# Tuning a minibinder against an actinomycete macro domain

The surface we set out from belonged to a macro domain-containing protein from Actinomycetes. It combined a helical stretch, bearing both charged and nonpolar side chains, with neighbouring loops that displayed valines, arginines and a tryptophan. A 94-residue minibinder covered it, mainly with its first, third and fifth helices.

Target sequence: MITETTGDLLRDDAQALVNTVNTVGVMGRGIARQFKREFPDVFTAYAEACADGRVQPGHILPVRLGDGDRWVLNFPTKRHWRQRSRLDDVEAGLDDLARILVRLDIRSVAVPPLGCGNGGLDWSQVRPLIFEKLGGLETDIRLYGPG

Starting binder: DEEAKELVNKAKEIYLAVKNGEITSSEEANSKAKEVIKLALESGNVSEQHAMVIVAFIYFGFPDFGFTLDQELIDLIKKFLDQPDIDYEEFVSQ

All structures and binding effects here were computed, and none was measured. Each mutant was made from the best design so far, the template, and compared with it.

## 1. H50R

We began in the binder's third helix with H50R. The histidine had rested on target A51 and hydrogen-bonded to its backbone. The change was predicted to be harmful. Arginine still lay against A51 but lacked the hydrogen bond, and neighbouring binder Q49 shifted from target V24 to T23. A long, flexible side chain probably could not hold a donor where the compact ring had.

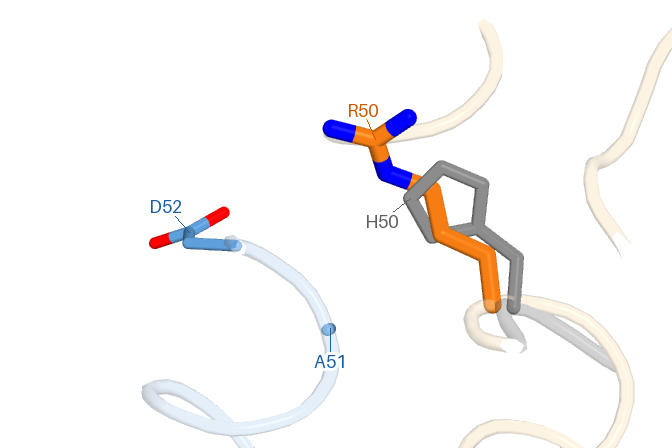
H50R beside target A51 and D52, with the old side chain in gray, the new one in orange and target residues in blue. These views use one predicted model apiece and draw its polar contacts as dashes; a bond that most other predictions lack is treated as absent in the text.

## 2. E13D and M52I

This mutant paired E13D, at a first-helix position without steady target contact, with M52I, where methionine had leaned on target V24. Together they were predicted to be helpful, and the mutant became the template. D13 stayed clear of the target, while I52 reached both V24 and W81. A branched nonpolar side chain bridging these loops offered a plausible explanation, although neither change was tested alone.

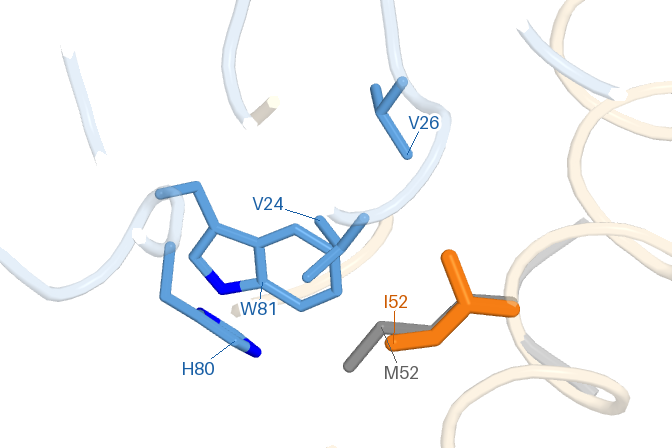
M52I among target V24, V26, H80 and W81.

## 3. D64E

Binder D64 had formed a salt bridge with target K36, and D64E lengthened it by one methylene. The prediction was strongly harmful. Glutamate kept the salt bridge and pressed against K36, but the backbone of binder F60 lost its hydrogen bond to that lysine. The shorter acid may have held K36 where it could serve both partners.

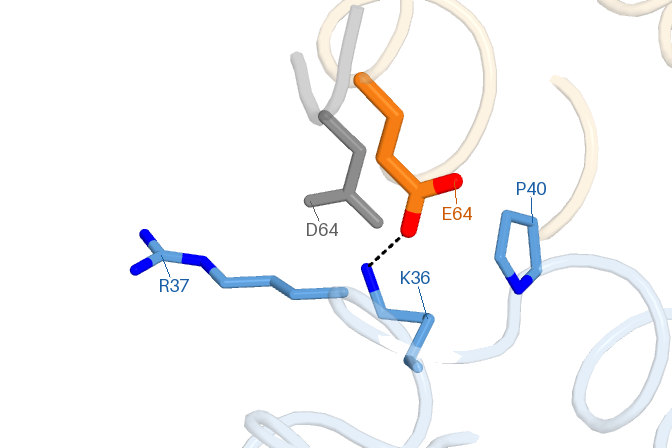
D64E with target K36, R37 and P40.

## 4. H50E and F60Y

H50E replaced the histidine bonded to the backbone of target A51. F60Y added a hydroxyl to a ring that had sat on target V26, in a residue whose backbone bonded to K36. The pair was predicted to be harmful.

E50 only grazed A51. Y60 touched V26, K36 and F43, but the backbone hydrogen bond was gone. Either loss could have mattered; glutamate, for its part, normally has no hydrogen to offer a backbone carbonyl.

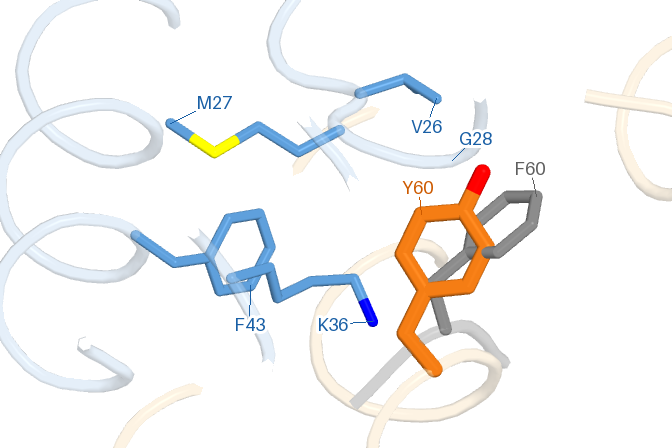
F60Y near target V26, G28, K36 and F43.

## 5. K12A and E90D

Next came K12A and E90D, at opposite ends of the binder. K12 had lain across target T44 and E48, pairing with the latter's charge. E90 had contacted target W81 and R82, forming a salt bridge with the arginine. This mutant was predicted to be very harmful.

Alanine gave up the salt bridge and scarcely reached E48. D90 kept its bridge but left W81, and binder Q94 lost a backbone hydrogen bond to target R29. Both shortened side chains probably lacked reach, though their effects could not be separated.

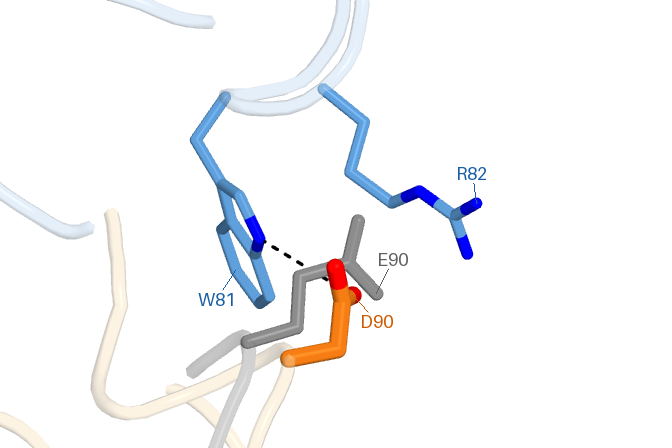
E90D alongside target W81 and R82.

## 6. K5R and V53M

K5R altered a binder lysine that had just brushed target D52, while V53M enlarged a valine seated on target A47 and A51. The combination was predicted to be severely harmful. No reliable bound arrangement emerged, so we had no new contacts to inspect. Methionine may have been too long for the space over the alanines, but R5 could not be ruled out.

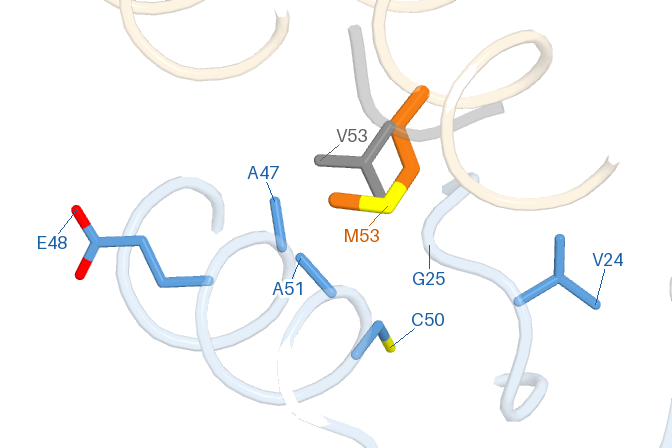
V53M near target V24, A47, C50 and A51.

## 7. F91W

In the fifth helix, F91W enlarged a ring that had rested against target W81. This was predicted to be markedly harmful. The new tryptophan still met W81, and binder Y15 even gained contact with target P40, so the contacts did not explain the result. The fused rings might have been awkward to accommodate.

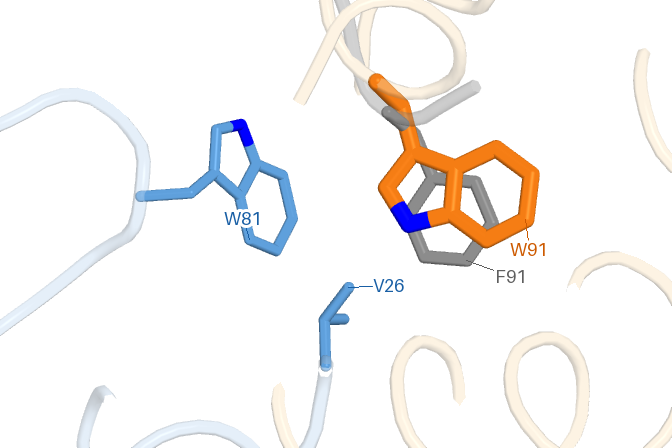
F91W next to target V26 and W81.

## 8. S43A

S43A removed a hydroxyl in the binder's second helix, where serine had made no lasting contact with the target. It was predicted to be harmless, with no clear gain, so we kept the template. Alanine also stayed out of the interface, which probably explained the indifference.

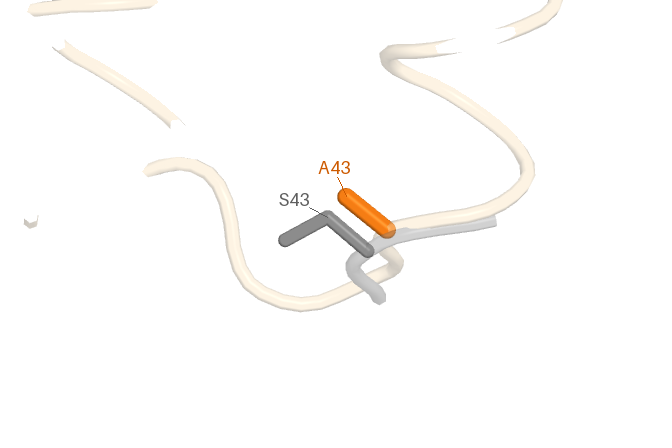
S43A, with no target residue close enough to be drawn.

## 9. Q49P

Binder Q49 had touched target V24 and C50 and hydrogen-bonded to the V24 backbone. We replaced it with proline, and Q49P was predicted to be harmless, though not an improvement worth keeping.

P49 only skimmed C50 and A51. Its position no longer bonded to V24, and the backbone link between binder Q94 and target R29 also vanished. Proline often fits near the start of a helix, and its rigidity may have offset these losses.

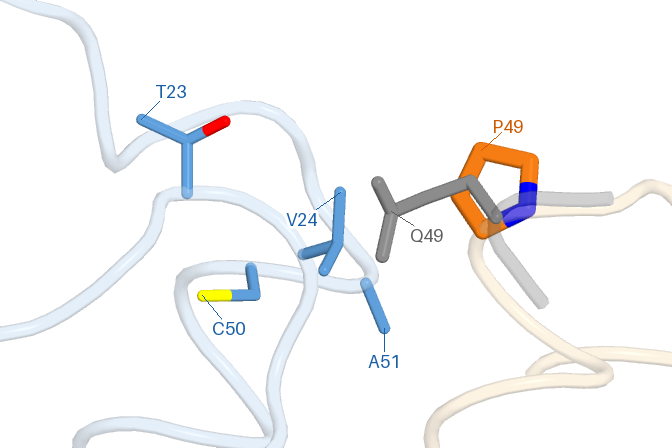
Q49P beside target T23, V24, C50 and A51.

## 10. E90L

E90L put a nonpolar side chain in place of the glutamate that had lain against target W81 and paired with R82. The change was predicted to be harmful. Leucine still contacted both residues but could not form the salt bridge. With nothing else altered, this suggested that the negative charge mattered beside R82.

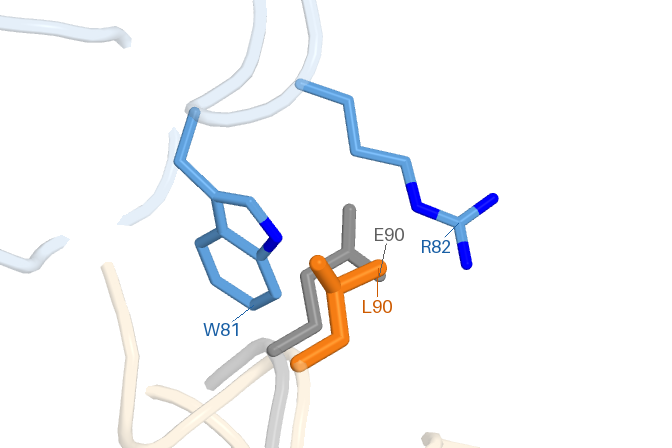
E90L with target W81 and R82.

## 11. L16I

In the template's first helix, L16 had made only glancing contact with target T44. The change to its isomer, L16I, was predicted to be helpful, and this mutant became the template. Isoleucine settled properly against T44. Branching closer to the backbone probably put nonpolar bulk where the threonine could meet it.

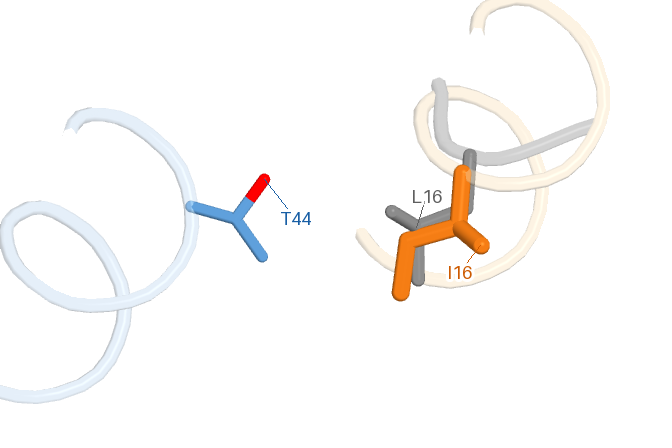
L16I opposite target T44.

## 12. H50R and F91Y

Here H50R was combined with F91Y. The histidine had touched target A51 and bonded to its backbone, and the phenylalanine had contacted target W81. The prediction for the pair was harmful.

R50 hardly reached A51 and made no hydrogen bond, while Y91 kept W81 and added V26. Binder D64 also slipped off target R37. Arginine was the likelier cause, given its predicted cost alone in the first mutant.

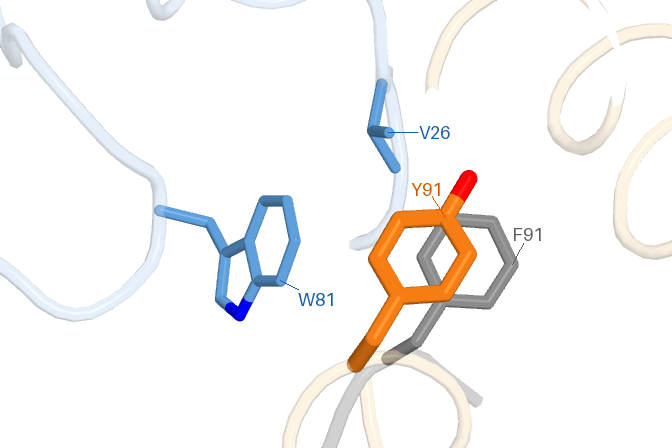
F91Y near target V26 and W81.

## 13. E48Q and F91Y

E48Q neutralized the binder's own E48, which had formed a salt bridge with target R82. It came with F91Y, at the ring facing target W81. This pairing was predicted to be harmless, and the template stayed as it was.

Q48 had no steady target contact, and Y91 again met V26 and W81. Unless the changes cancelled out, tyrosine was tolerated and this salt bridge was dispensable, perhaps because binder E90 still paired with R82. That added to the suspicion of H50R in the previous mutant.

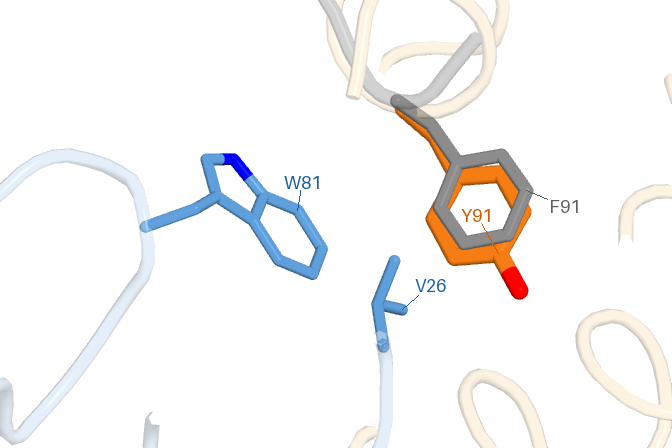
F91Y with target V26 and W81.

## 14. A56R

Binder A56, in the middle of the third helix, had lightly touched target G25, V26 and F43. A56R was predicted to be extremely harmful. The modelling found no dependable way for the mutant to sit on the target. Alanine's faint contacts had probably marked a tight space, where a long, charged side chain would clash or be buried without a partner.

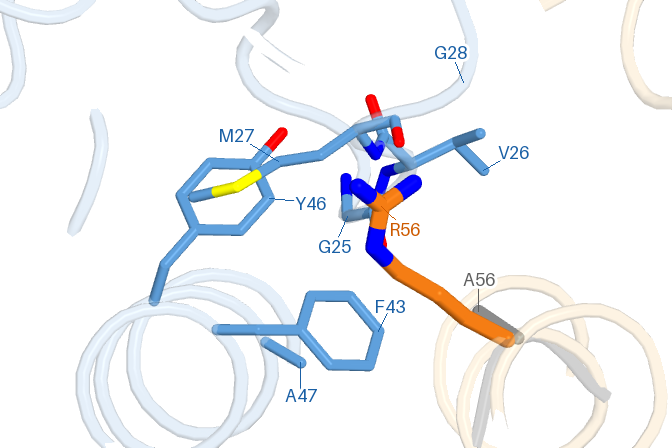
A56R, laid onto the earlier design's pose, among target G25, V26, F43, Y46 and A47.

## 15. K19L and V53A

K19L removed the charge from a binder lysine that had contacted target P40 and paired with D41. V53A trimmed the valine lying over target A47 and A51. Together they were predicted to be highly harmful.

L19 retained P40 but lost the salt bridge, and A53 barely reached the alanines. Binder Q49 also left target V24, and binder F65 left P40. Lost charge pairing and a looser nonpolar fit could each have contributed.

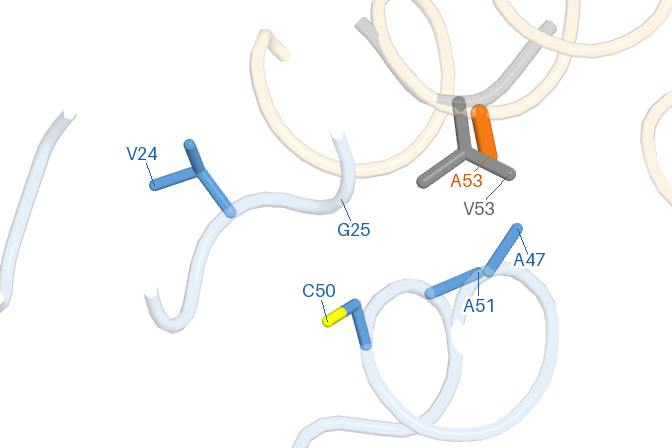
V53A near target V24, A47, C50 and A51.

## 16. L39K

L39K introduced a charge in the binder's second helix, where leucine had no persistent target contact. The change was predicted to be harmless but brought no clear advantage, and it was not carried forward. Lysine likewise stayed off the target, so this position probably had little bearing on the interface.

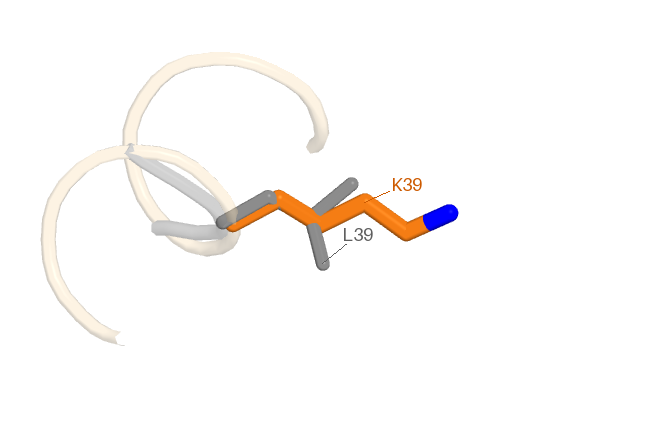
L39K, with no target residue near enough to be drawn.

## What the target favored

The best design overall was mutant 11, which carried E13D, L16I and M52I. It was predicted to bind far better than the starting design, and its interface was modelled with confidence.

Final binder: DEEAKELVNKAKDIYIAVKNGEITSSEEANSKAKEVIKLALESGNVSEQHAIVIVAFIYFGFPDFGFTLDQELIDLIKKFLDQPDIDYEEFVSQ

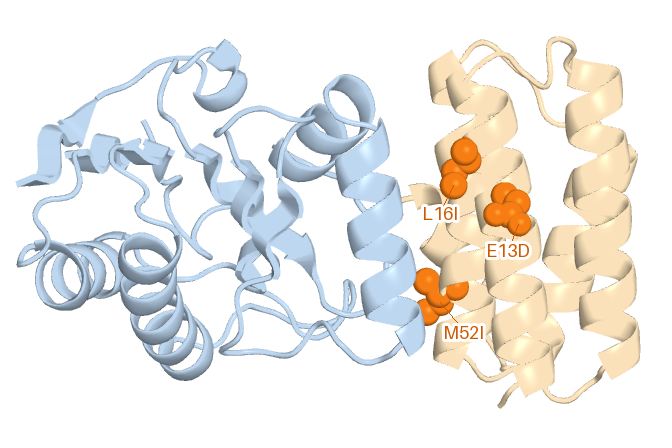
The final complex, with the target in pale blue, the binder in pale orange and the side chains that differ from the start as orange spheres.

The predictions favored a closely fitted nonpolar centre. Binder V53 covered target A47 and A51, Y15 and F57 met F43, and F60 met V26, while A56 seemed to need to stay small. Isoleucine suited binder position 16 against target T44, and probably position 52 between V24 and W81. At binder position 91, phenylalanine or apparently tyrosine fitted against W81.

Around that centre, the predictions favored precisely placed polar groups: binder H50 at the backbone of target A51, the short D64 at K36, and an acidic E90 at R82. Binder K12 and K19, paired with target E48 and D41, looked worth keeping, although each was changed only alongside another residue.

The changes to avoid, by these predictions, were arginine at binder positions 50 and 56, glutamate at 64, leucine at 90, tryptophan at 91 and, less certainly, resizing V53. Binder positions 39, 43, 49 and probably 48 tolerated the substitutions tried.